User: The target is a DUF86 domain-containing protein: MSNPRTLARLEDMLRYAQEAVDITKGKTRQDLDNERLLNLAVVRLLEIIGEAANKIPREECQKYPEIPWSAIVSMRNRLIHAYGDIDLDIVWQVVQDNLPTLIEQLKVIINNLKRS

The starting binder is a nanobody, numbered sequentially along its chain: QLQLQESGPGLVKPSETLSLTCTVSGGSIDYSFSSWSWIRQPPGKGLEWIGHIYSGGTAKYNPSLKNRVTISVDTSKNQFSLKLSSVTAADTAVYYCARRRWASRDSGSRGQGTLVTVSS

Modelled complex:
Amino acid sequence: MSNPRTLARLEDMLRYAQEAVDITKGKTRQDLDNERLLNLAVVRLLEIIGEAANKIPREECQKYPEIPWSAIVSMRNRLIHAYGDIDLDIVWQVVQDNLPTLIEQLKVIINNLKRS
Amino acid sequence: QLQLQESGPGLVKPSETLSLTCTVSGGSIDYSFSSWSWIRQPPGKGLEWIGHIYSGGTAKYNPSLKNRVTISVDTSKNQFSLKLSSVTAADTAVYYCARRRWASRDSGSRGQGTLVTVSS
């Protein structure tokens, strides 16, 4: 039996991940340097994905061991250089390479939880 | 401990296809949240990214090589491969395979590399 709060957190992660992918569609890595509003929005979306994941109990996360929970929960730390600046190369990697797989996995998980 | 090992011929004739395989051990290549990369270093030069692939088959390539490169994955053998067609002496390099983890600043695990020489 799924925890209703866990389902809500997963749905939040999916919504924010999809939004980050959607707002960068058709953009380039250089656009993160040049479009300040895009930059700030993408970074914030990535951070709140991590915040939503952090609110899921560890025992619920363990049901889906293929998902890199510790990396997602620590998203803010992974986006920042050692000197505190945002690493836009990492931001770009996450949106272009990492989020599409997470979105597909979350869709399957959420669909299964709604059917049971 | 994840380990990667390159294998393939060390000598390739000009105009032929360079073919390398990376065998992954100590972990599964069928992990959706990592990508599997080929990188090369020509003599006396820096590292050049060739491309990467996810276990589901989606690949991305260095635009300068895009027309000549194919990367593929075989999850049943826990391997991924590189084919680089129409090689010239400029393709002589040490070739490495590597894994890139989720949101990682470094490439993560990398093989020891294998020298491929393009020569008559």

All structures and binding changes here are computed predictions, unconfirmed by measurement.

In the binder's CDR3, Arg105 forms a salt bridge with target Asp87 and rests against Ile90. Is binding worse after R105Y than in the starting design?

Expert: Yes, it is predicted to be worse, so the starting design remains the incumbent. The candidate has no reliable pose, but tyrosine lacks the positive charge that probably suits target Asp87.

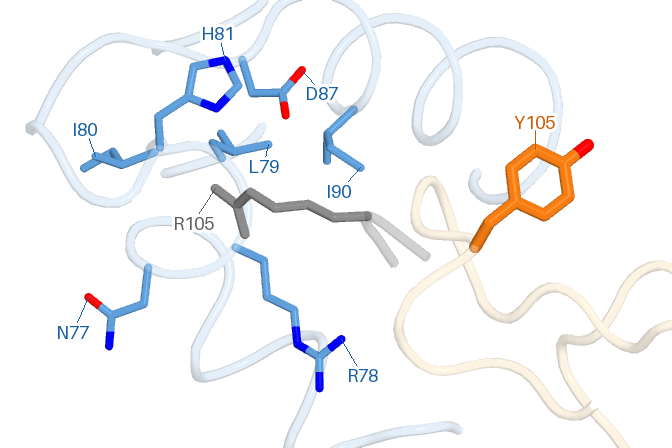
R105Y is overlaid on the earlier pose, with the old side chain gray, the new one orange and target residues, including Asp87 and Ile90, blue. Each close-up shows one of several predicted models, with close polar atoms joined by dashes; a bond that most other predictions lack is treated as absent in the text.

User: Binder Ala103 touches target Arg78, and its backbone hydrogen-bonds to Arg78 and Asn98. Is A103Q favourable?

Expert: No, it is predicted to be unfavourable. The new contacts are uncertain, though glutamine may be too large where the backbone approaches the target so closely.

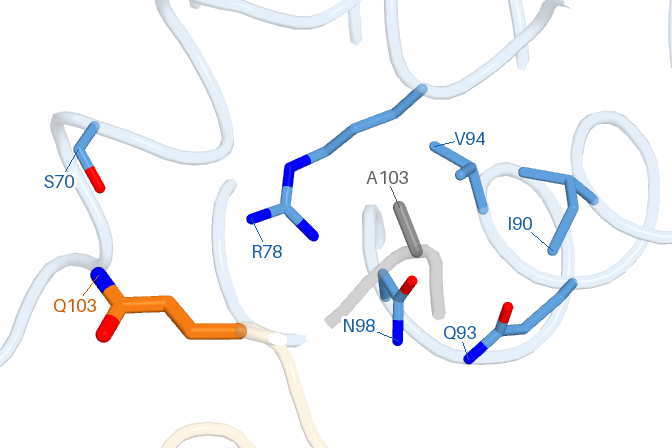
A103Q is overlaid on the earlier pose near target Arg78 and Asn98.

User: Binder Lys60, in CDR2, pairs with target Asp97, while the binder's Ser104 backbone bonds to target Gln93 and its Arg105 pairs with target Asp87. Should K60D/S104I/R105Q bind worse than the incumbent?

Expert: Yes, worse binding is expected, with no dependable pose. Removing the salt bridges and placing an acid near target Asp97 could both hurt, but the edits' effects cannot be separated.

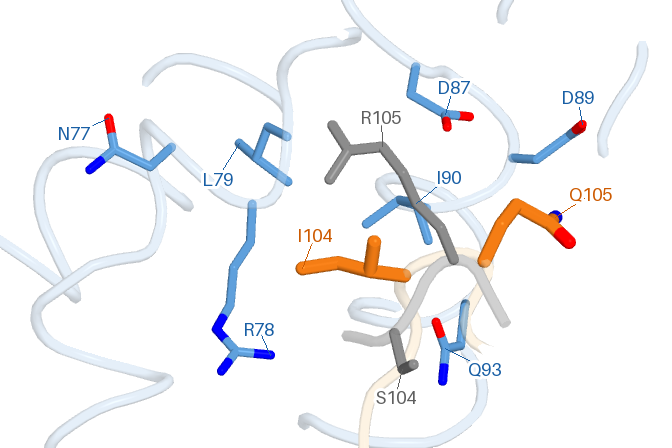
R105Q and S104I are overlaid on the earlier pose near target Asp87, Ile90 and Gln93.

User: Binder Trp102 nestles among target Pro68, Ala71, Ile72, Met75, Asn98, Leu99 and Leu102. Binder Ser32 grazes target Thr101 and Gln105, and binder Ala103 meets target Arg78. Is binding worse after S32E/W102Q/A103Q?

Expert: Yes, it is predicted to be worse, and its placement is unresolved. Taking tryptophan from a largely hydrophobic pocket is plausibly costly, although A103Q is already unfavourable alone.

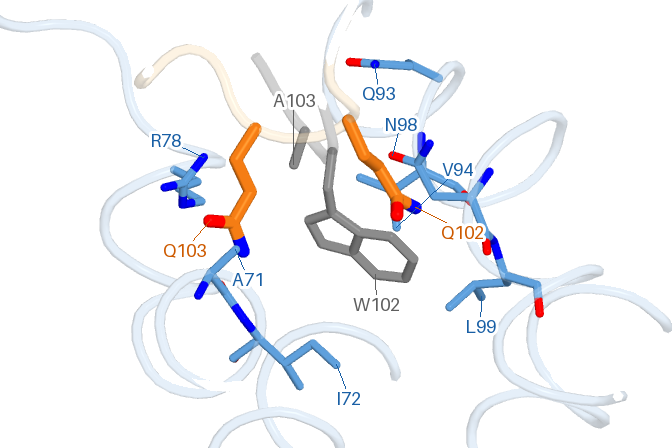
W102Q and A103Q are overlaid on the earlier pose near target Ile72, Arg78 and Asn98.

User: In the binder's CDR1, Phe33 lies against target Glu66, Ile67, Pro68, Thr101, Leu102 and Gln105. Is F33V a favourable edit?

Expert: No, the prediction is unfavourable. No trustworthy pose emerges; valine may give up the ring's broad contact while offering nothing in return.

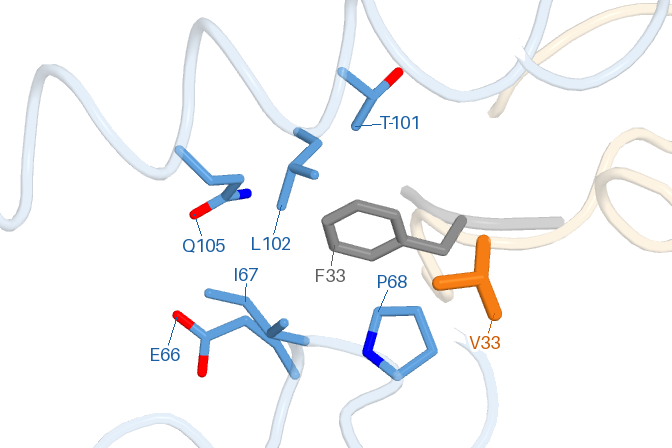
F33V is overlaid on the earlier pose near target Glu66, Pro68 and Leu102.

User: Should R105I, replacing the binder arginine beside target Asp87 and Ile90, bind worse than the incumbent?

Expert: Yes, it is expected to bind worse. Its contacts are uncertain, but as with tyrosine, hydrophobic bulk seems a poor substitute for the charge.

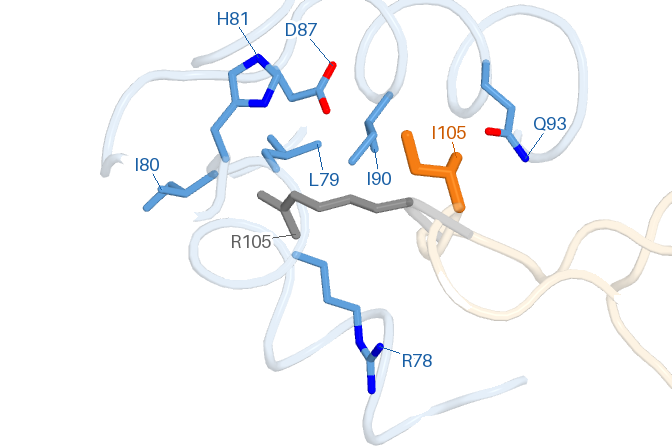
R105I is shown with target Arg78, His81, Asp87 and Ile90.

User: Is binding worse after F33D, which replaces the binder's ring against target Pro68 and Leu102 with an acid?

Expert: No, it is predicted to be better, and this candidate becomes the incumbent. Binder Asp33 only brushes target Pro68 and Arg78. The binder's Ser32 now meets target Glu66, its Arg100 leaves target Gln93, and its Arg101 approaches the like-charged target Arg78. The binder appears to settle differently, but these contacts do not clearly explain the gain.

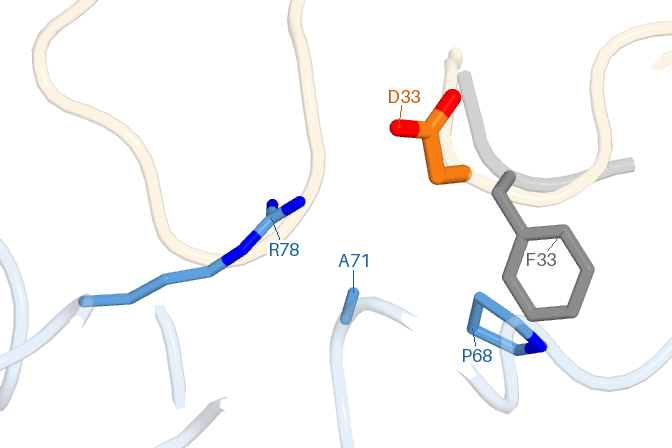
F33D is shown near target Pro68, Ala71 and Arg78, with the old binder overlaid on the new pose.

User: Binder Tyr54, in CDR2, now rests on target Thr101. Is Y54L favourable?

Expert: It is predicted to be neutral and is not kept. Leucine skims target Thr101 and Gln105, while binder Ser32 loses target Glu66 and binder Lys60 loses its salt bridge. The ring seems dispensable here.

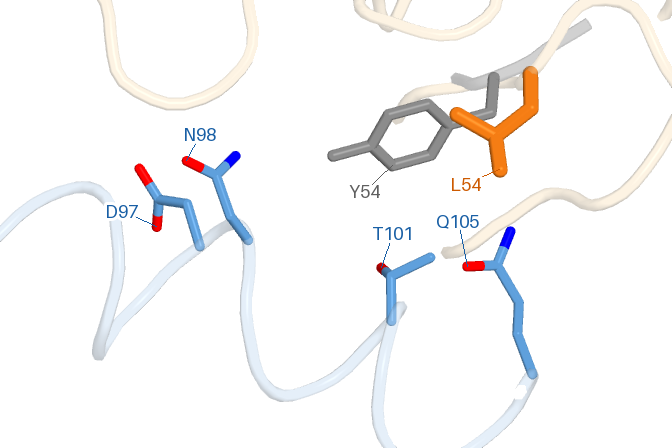
Y54L is shown with target Asp97, Asn98, Thr101 and Gln105.

User: Binder Arg100 now pairs with target Asp97, binder Trp102 fills the pocket, and binder Ser104 lightly touches target Ile90 and Gln93. Should R100K/W102Y/S104G bind worse than the incumbent?

Expert: Yes, far worse in the prediction, with no reliable pose. A smaller ring may underfill the pocket and glycine may loosen the loop, but no single edit can be blamed.

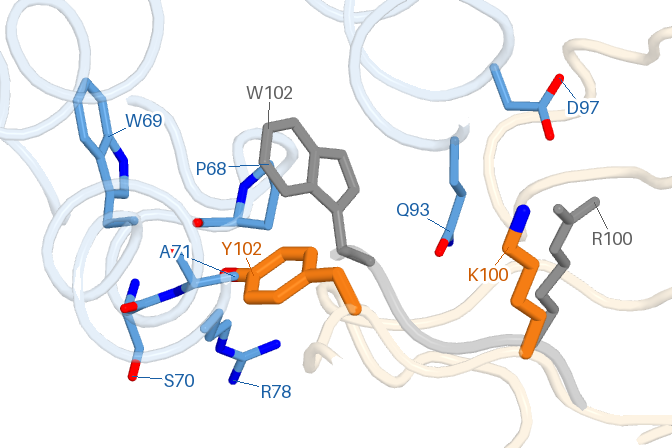
W102Y and R100K are overlaid on the earlier pose near target Pro68, Ala71 and Asp97.

User: Binder Asp30 and Gly56 make no stable contact, while Lys60 bonds to target Asp97 and the Gln96 backbone. Is binding worse after D30S/G56S/K60R?

Expert: No, predicted binding is about the same, so the incumbent stays. Binder Ser30 remains free, and Ser56 grazes target Glu66 and Gln105. Binder Arg60 touches target Pro100 and pairs with Glu104, perhaps trading one salt bridge for an equivalent one.

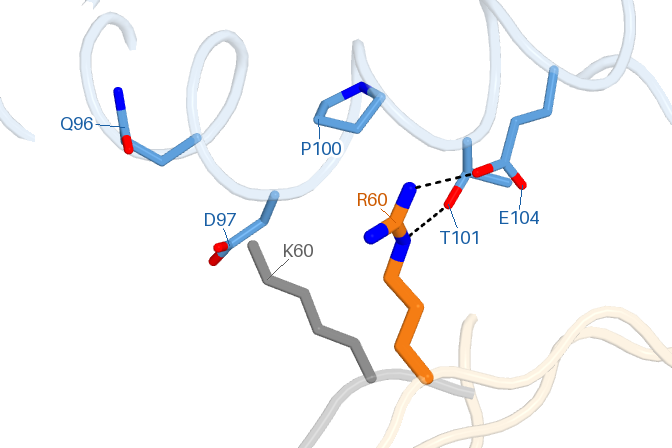
K60R is shown with target Gln96, Asp97, Pro100 and Glu104.

User: Binder Arg101 sits near the positive target Arg78, and its backbone bonds to target Gln93. Is R101L favourable?

Expert: It is computed to be neutral, and this candidate is set aside. The backbone bond survives and the like-charge pairing disappears. Binder Tyr54 gains a hydrogen bond to target Asn98 and binder Arg100 meets target Gln93, but binder Trp102 loses target Val94 and Leu102. Gains and losses may cancel.

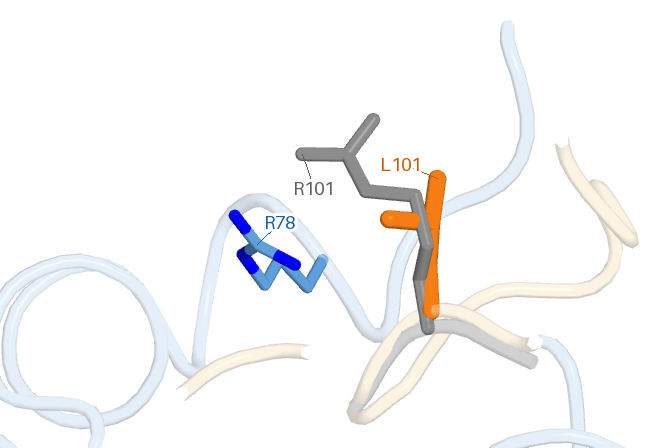
R101L is shown with target Arg78.

User: Binder Arg105 now bridges to target Asp87 and Asp89 and leans on Ile90. Should R105K bind worse than the incumbent?

Expert: No, about the same is expected, and arginine stays. Lysine preserves those interactions, although binder Trp102 loses target Leu102. Together with the tyrosine and isoleucine results, this suggests that positive charge is what matters.

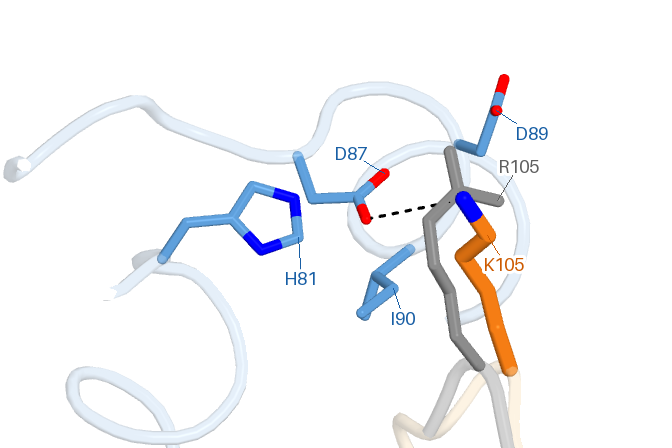
R105K is shown with target His81, Asp87, Asp89 and Ile90.

User: Binder Ser34, Gly56 and Gly108, one in each CDR, have no lasting target contact. Is binding worse after S34Y/G56S/G108D?

Expert: No, it is predicted to be better, and all three edits carry forward. None of the new residues steadily touches the target. However, binder Ser32 gains hydrogen bonds to the backbone of target Pro65 and Ile67, and binder Asp33 settles against target Pro68. Binder Trp102 and Ala103 lose packing against target Val94 and Arg78, respectively. The benefit may come through loop shape and cannot be assigned to one edit.

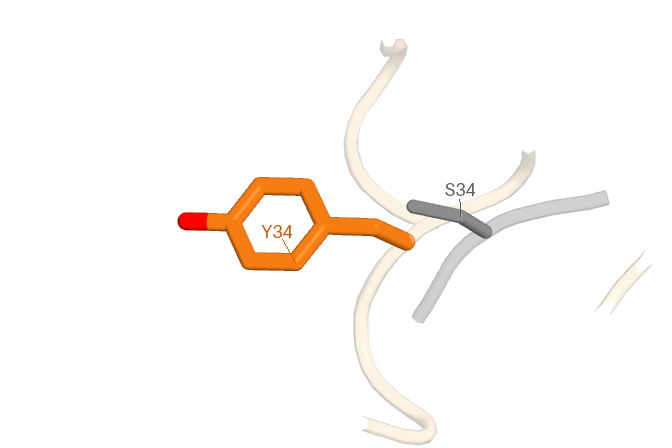
S34Y is shown with no target residue close enough to draw.

User: Binder Asp33 now contacts target Pro68 and Ala71, hydrogen-bonding to the latter's backbone. Is D33T favourable?

Expert: No, it is predicted to be strongly unfavourable. The candidate cannot be placed with confidence. Threonine, like valine, is uncharged and branches near the backbone, and either feature might disrupt the arrangement that aspartate supports.

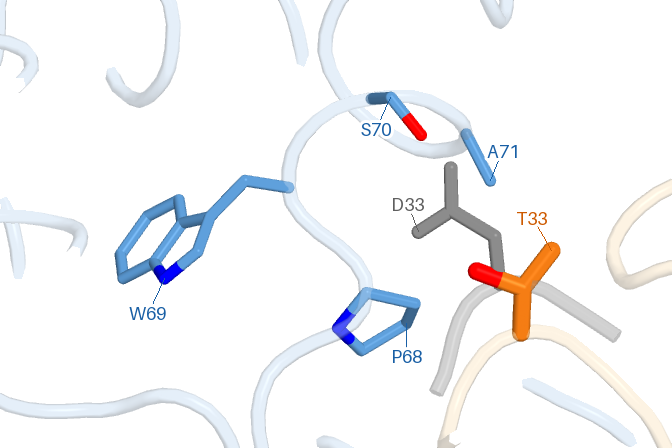
D33T is shown with target Pro68, Trp69, Ser70 and Ala71.

User: Binder Trp102 sits among target Pro68, Ala71, Ile72, Met75, Asn98 and Leu102. Should W102H bind worse than the incumbent?

Expert: Yes, far worse binding is predicted, without a dependable pose. This edit isolates the position, and the smaller, more polar histidine probably cannot fill the pocket between the target's helices.

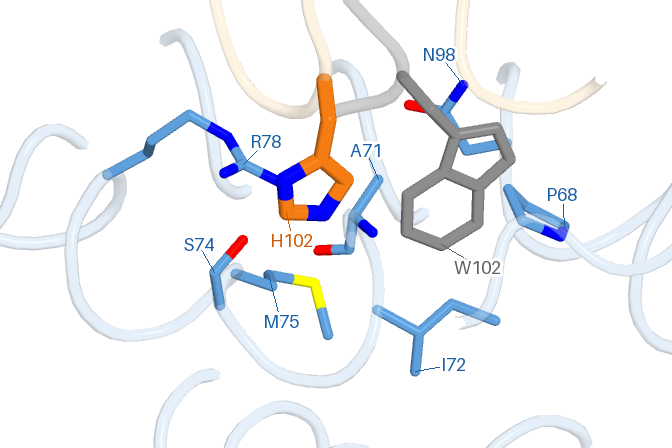
W102H is overlaid on the earlier pose near target Ala71, Ile72, Met75 and Asn98.

User: Binder Arg101 now hydrogen-bonds to target Ser70 and touches Ala71, still near Arg78. Is binding worse after R101L on this incumbent?

Expert: No, it is predicted to be better, and the edit is kept. Leucine lies against target Ala71 and Arg78, though binder Asp33 and Ala103 lose their hydrogen bonds to target Ala71 and Asn98, respectively. Replacing repulsion with packing probably helps. The same edit makes no such packing in the earlier, neutral candidate, so its value seems to depend on how the loop sits.

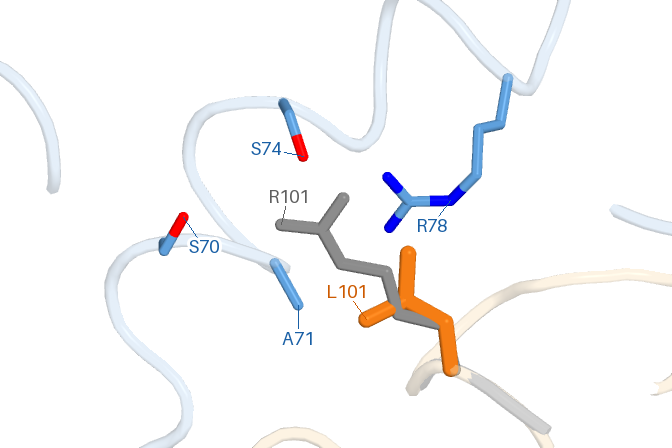
R101L is shown with target Ser70, Ala71, Ser74 and Arg78.

User: Binder Tyr31, in CDR1, has no persistent target contact at this point. Is Y31D favourable?

Expert: Yes, the prediction is favourable, and the edit joins the incumbent. Asp31 makes no steady contact either, but binder Asp33 regains its bond to the backbone of target Ala71, suggesting an indirect effect on the loop.

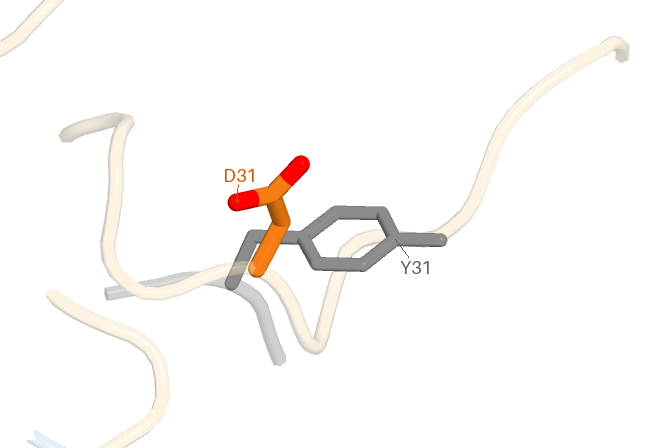
Y31D is shown with no target residue near enough to draw.

User: Binder Ser104 bonds through its backbone to target Gln93. Should S104Y bind worse than the incumbent?

Expert: Yes, it is expected to bind far worse. Tyrosine keeps that bond and adds contact with target Arg78, so the contacts do not explain the drop. Its bulk may strain CDR3.

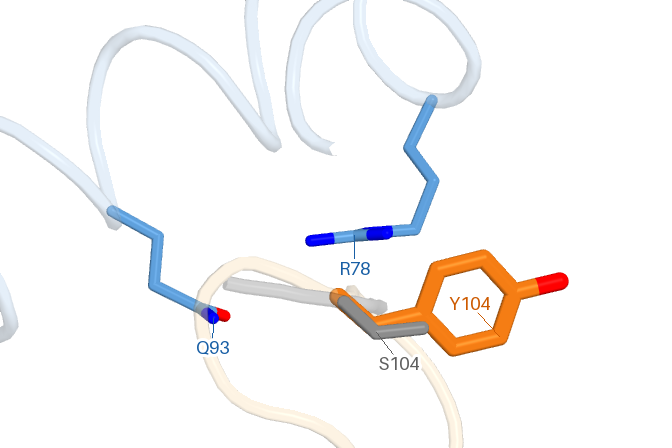
S104Y is shown with target Arg78 and Gln93.

User: Binder Ser32 hydrogen-bonds to the backbone of target Pro65 and Ile67 and touches Glu66. Is binding worse after S32K?

Expert: Yes, it is predicted to be worse. Lysine still touches target Glu66, but loses the hydrogen bonds and forms no salt bridge. A short hydroxyl side chain probably fits this target loop better.

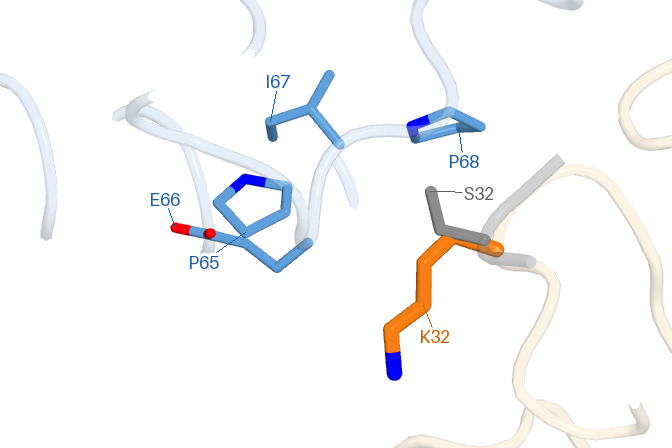
S32K is shown with target Pro65, Glu66, Ile67 and Pro68.

User: Which design is best overall?

Expert: The incumbent carrying Y31D/F33D/S34Y/G56S/R101L/G108D, predicted to bind far better than the start, with a confidently modelled interface: QLQLQESGPGLVKPSETLSLTCTVSGGSIDDSDYSWSWIRQPPGKGLEWIGHIYSSGTAKYNPSLKNRVTISVDTSKNQFSLKLSSVTAADTAVYYCARRLWASRDSDSRGQGTLVTVSS

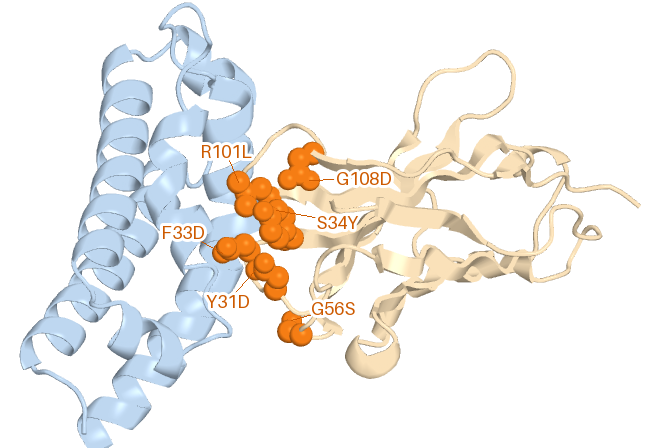
The final complex shows the target in pale blue and the binder in pale orange, with side chains that differ from the start as orange spheres.

User: What does this target want from a binder?

Expert: The predictions favour a CDR3 with tryptophan at 102, filling the pocket around target Pro68, Ala71, Ile72 and Leu102. Small residues suit binder positions 103 and 104, whose backbones bond to target Arg78 and Gln93. Arginine or lysine at binder position 105 complements target Asp87 and Asp89, and leucine at 101 helps when it can reach target Ala71 and Arg78.

In the binder's CDR1, they favour Ser32 and Asp33 for hydrogen bonds to the target backbone, with apparently indirect help from Asp31 and from S34Y/G56S/G108D as a group. CDR2 seems more tolerant, even though its Lys60 pairs with target Asp97.

They argue against shrinking the binder's Trp102, adding bulk at 103 or 104, removing the charge at 105, or placing lysine at 32 or valine or threonine at 33.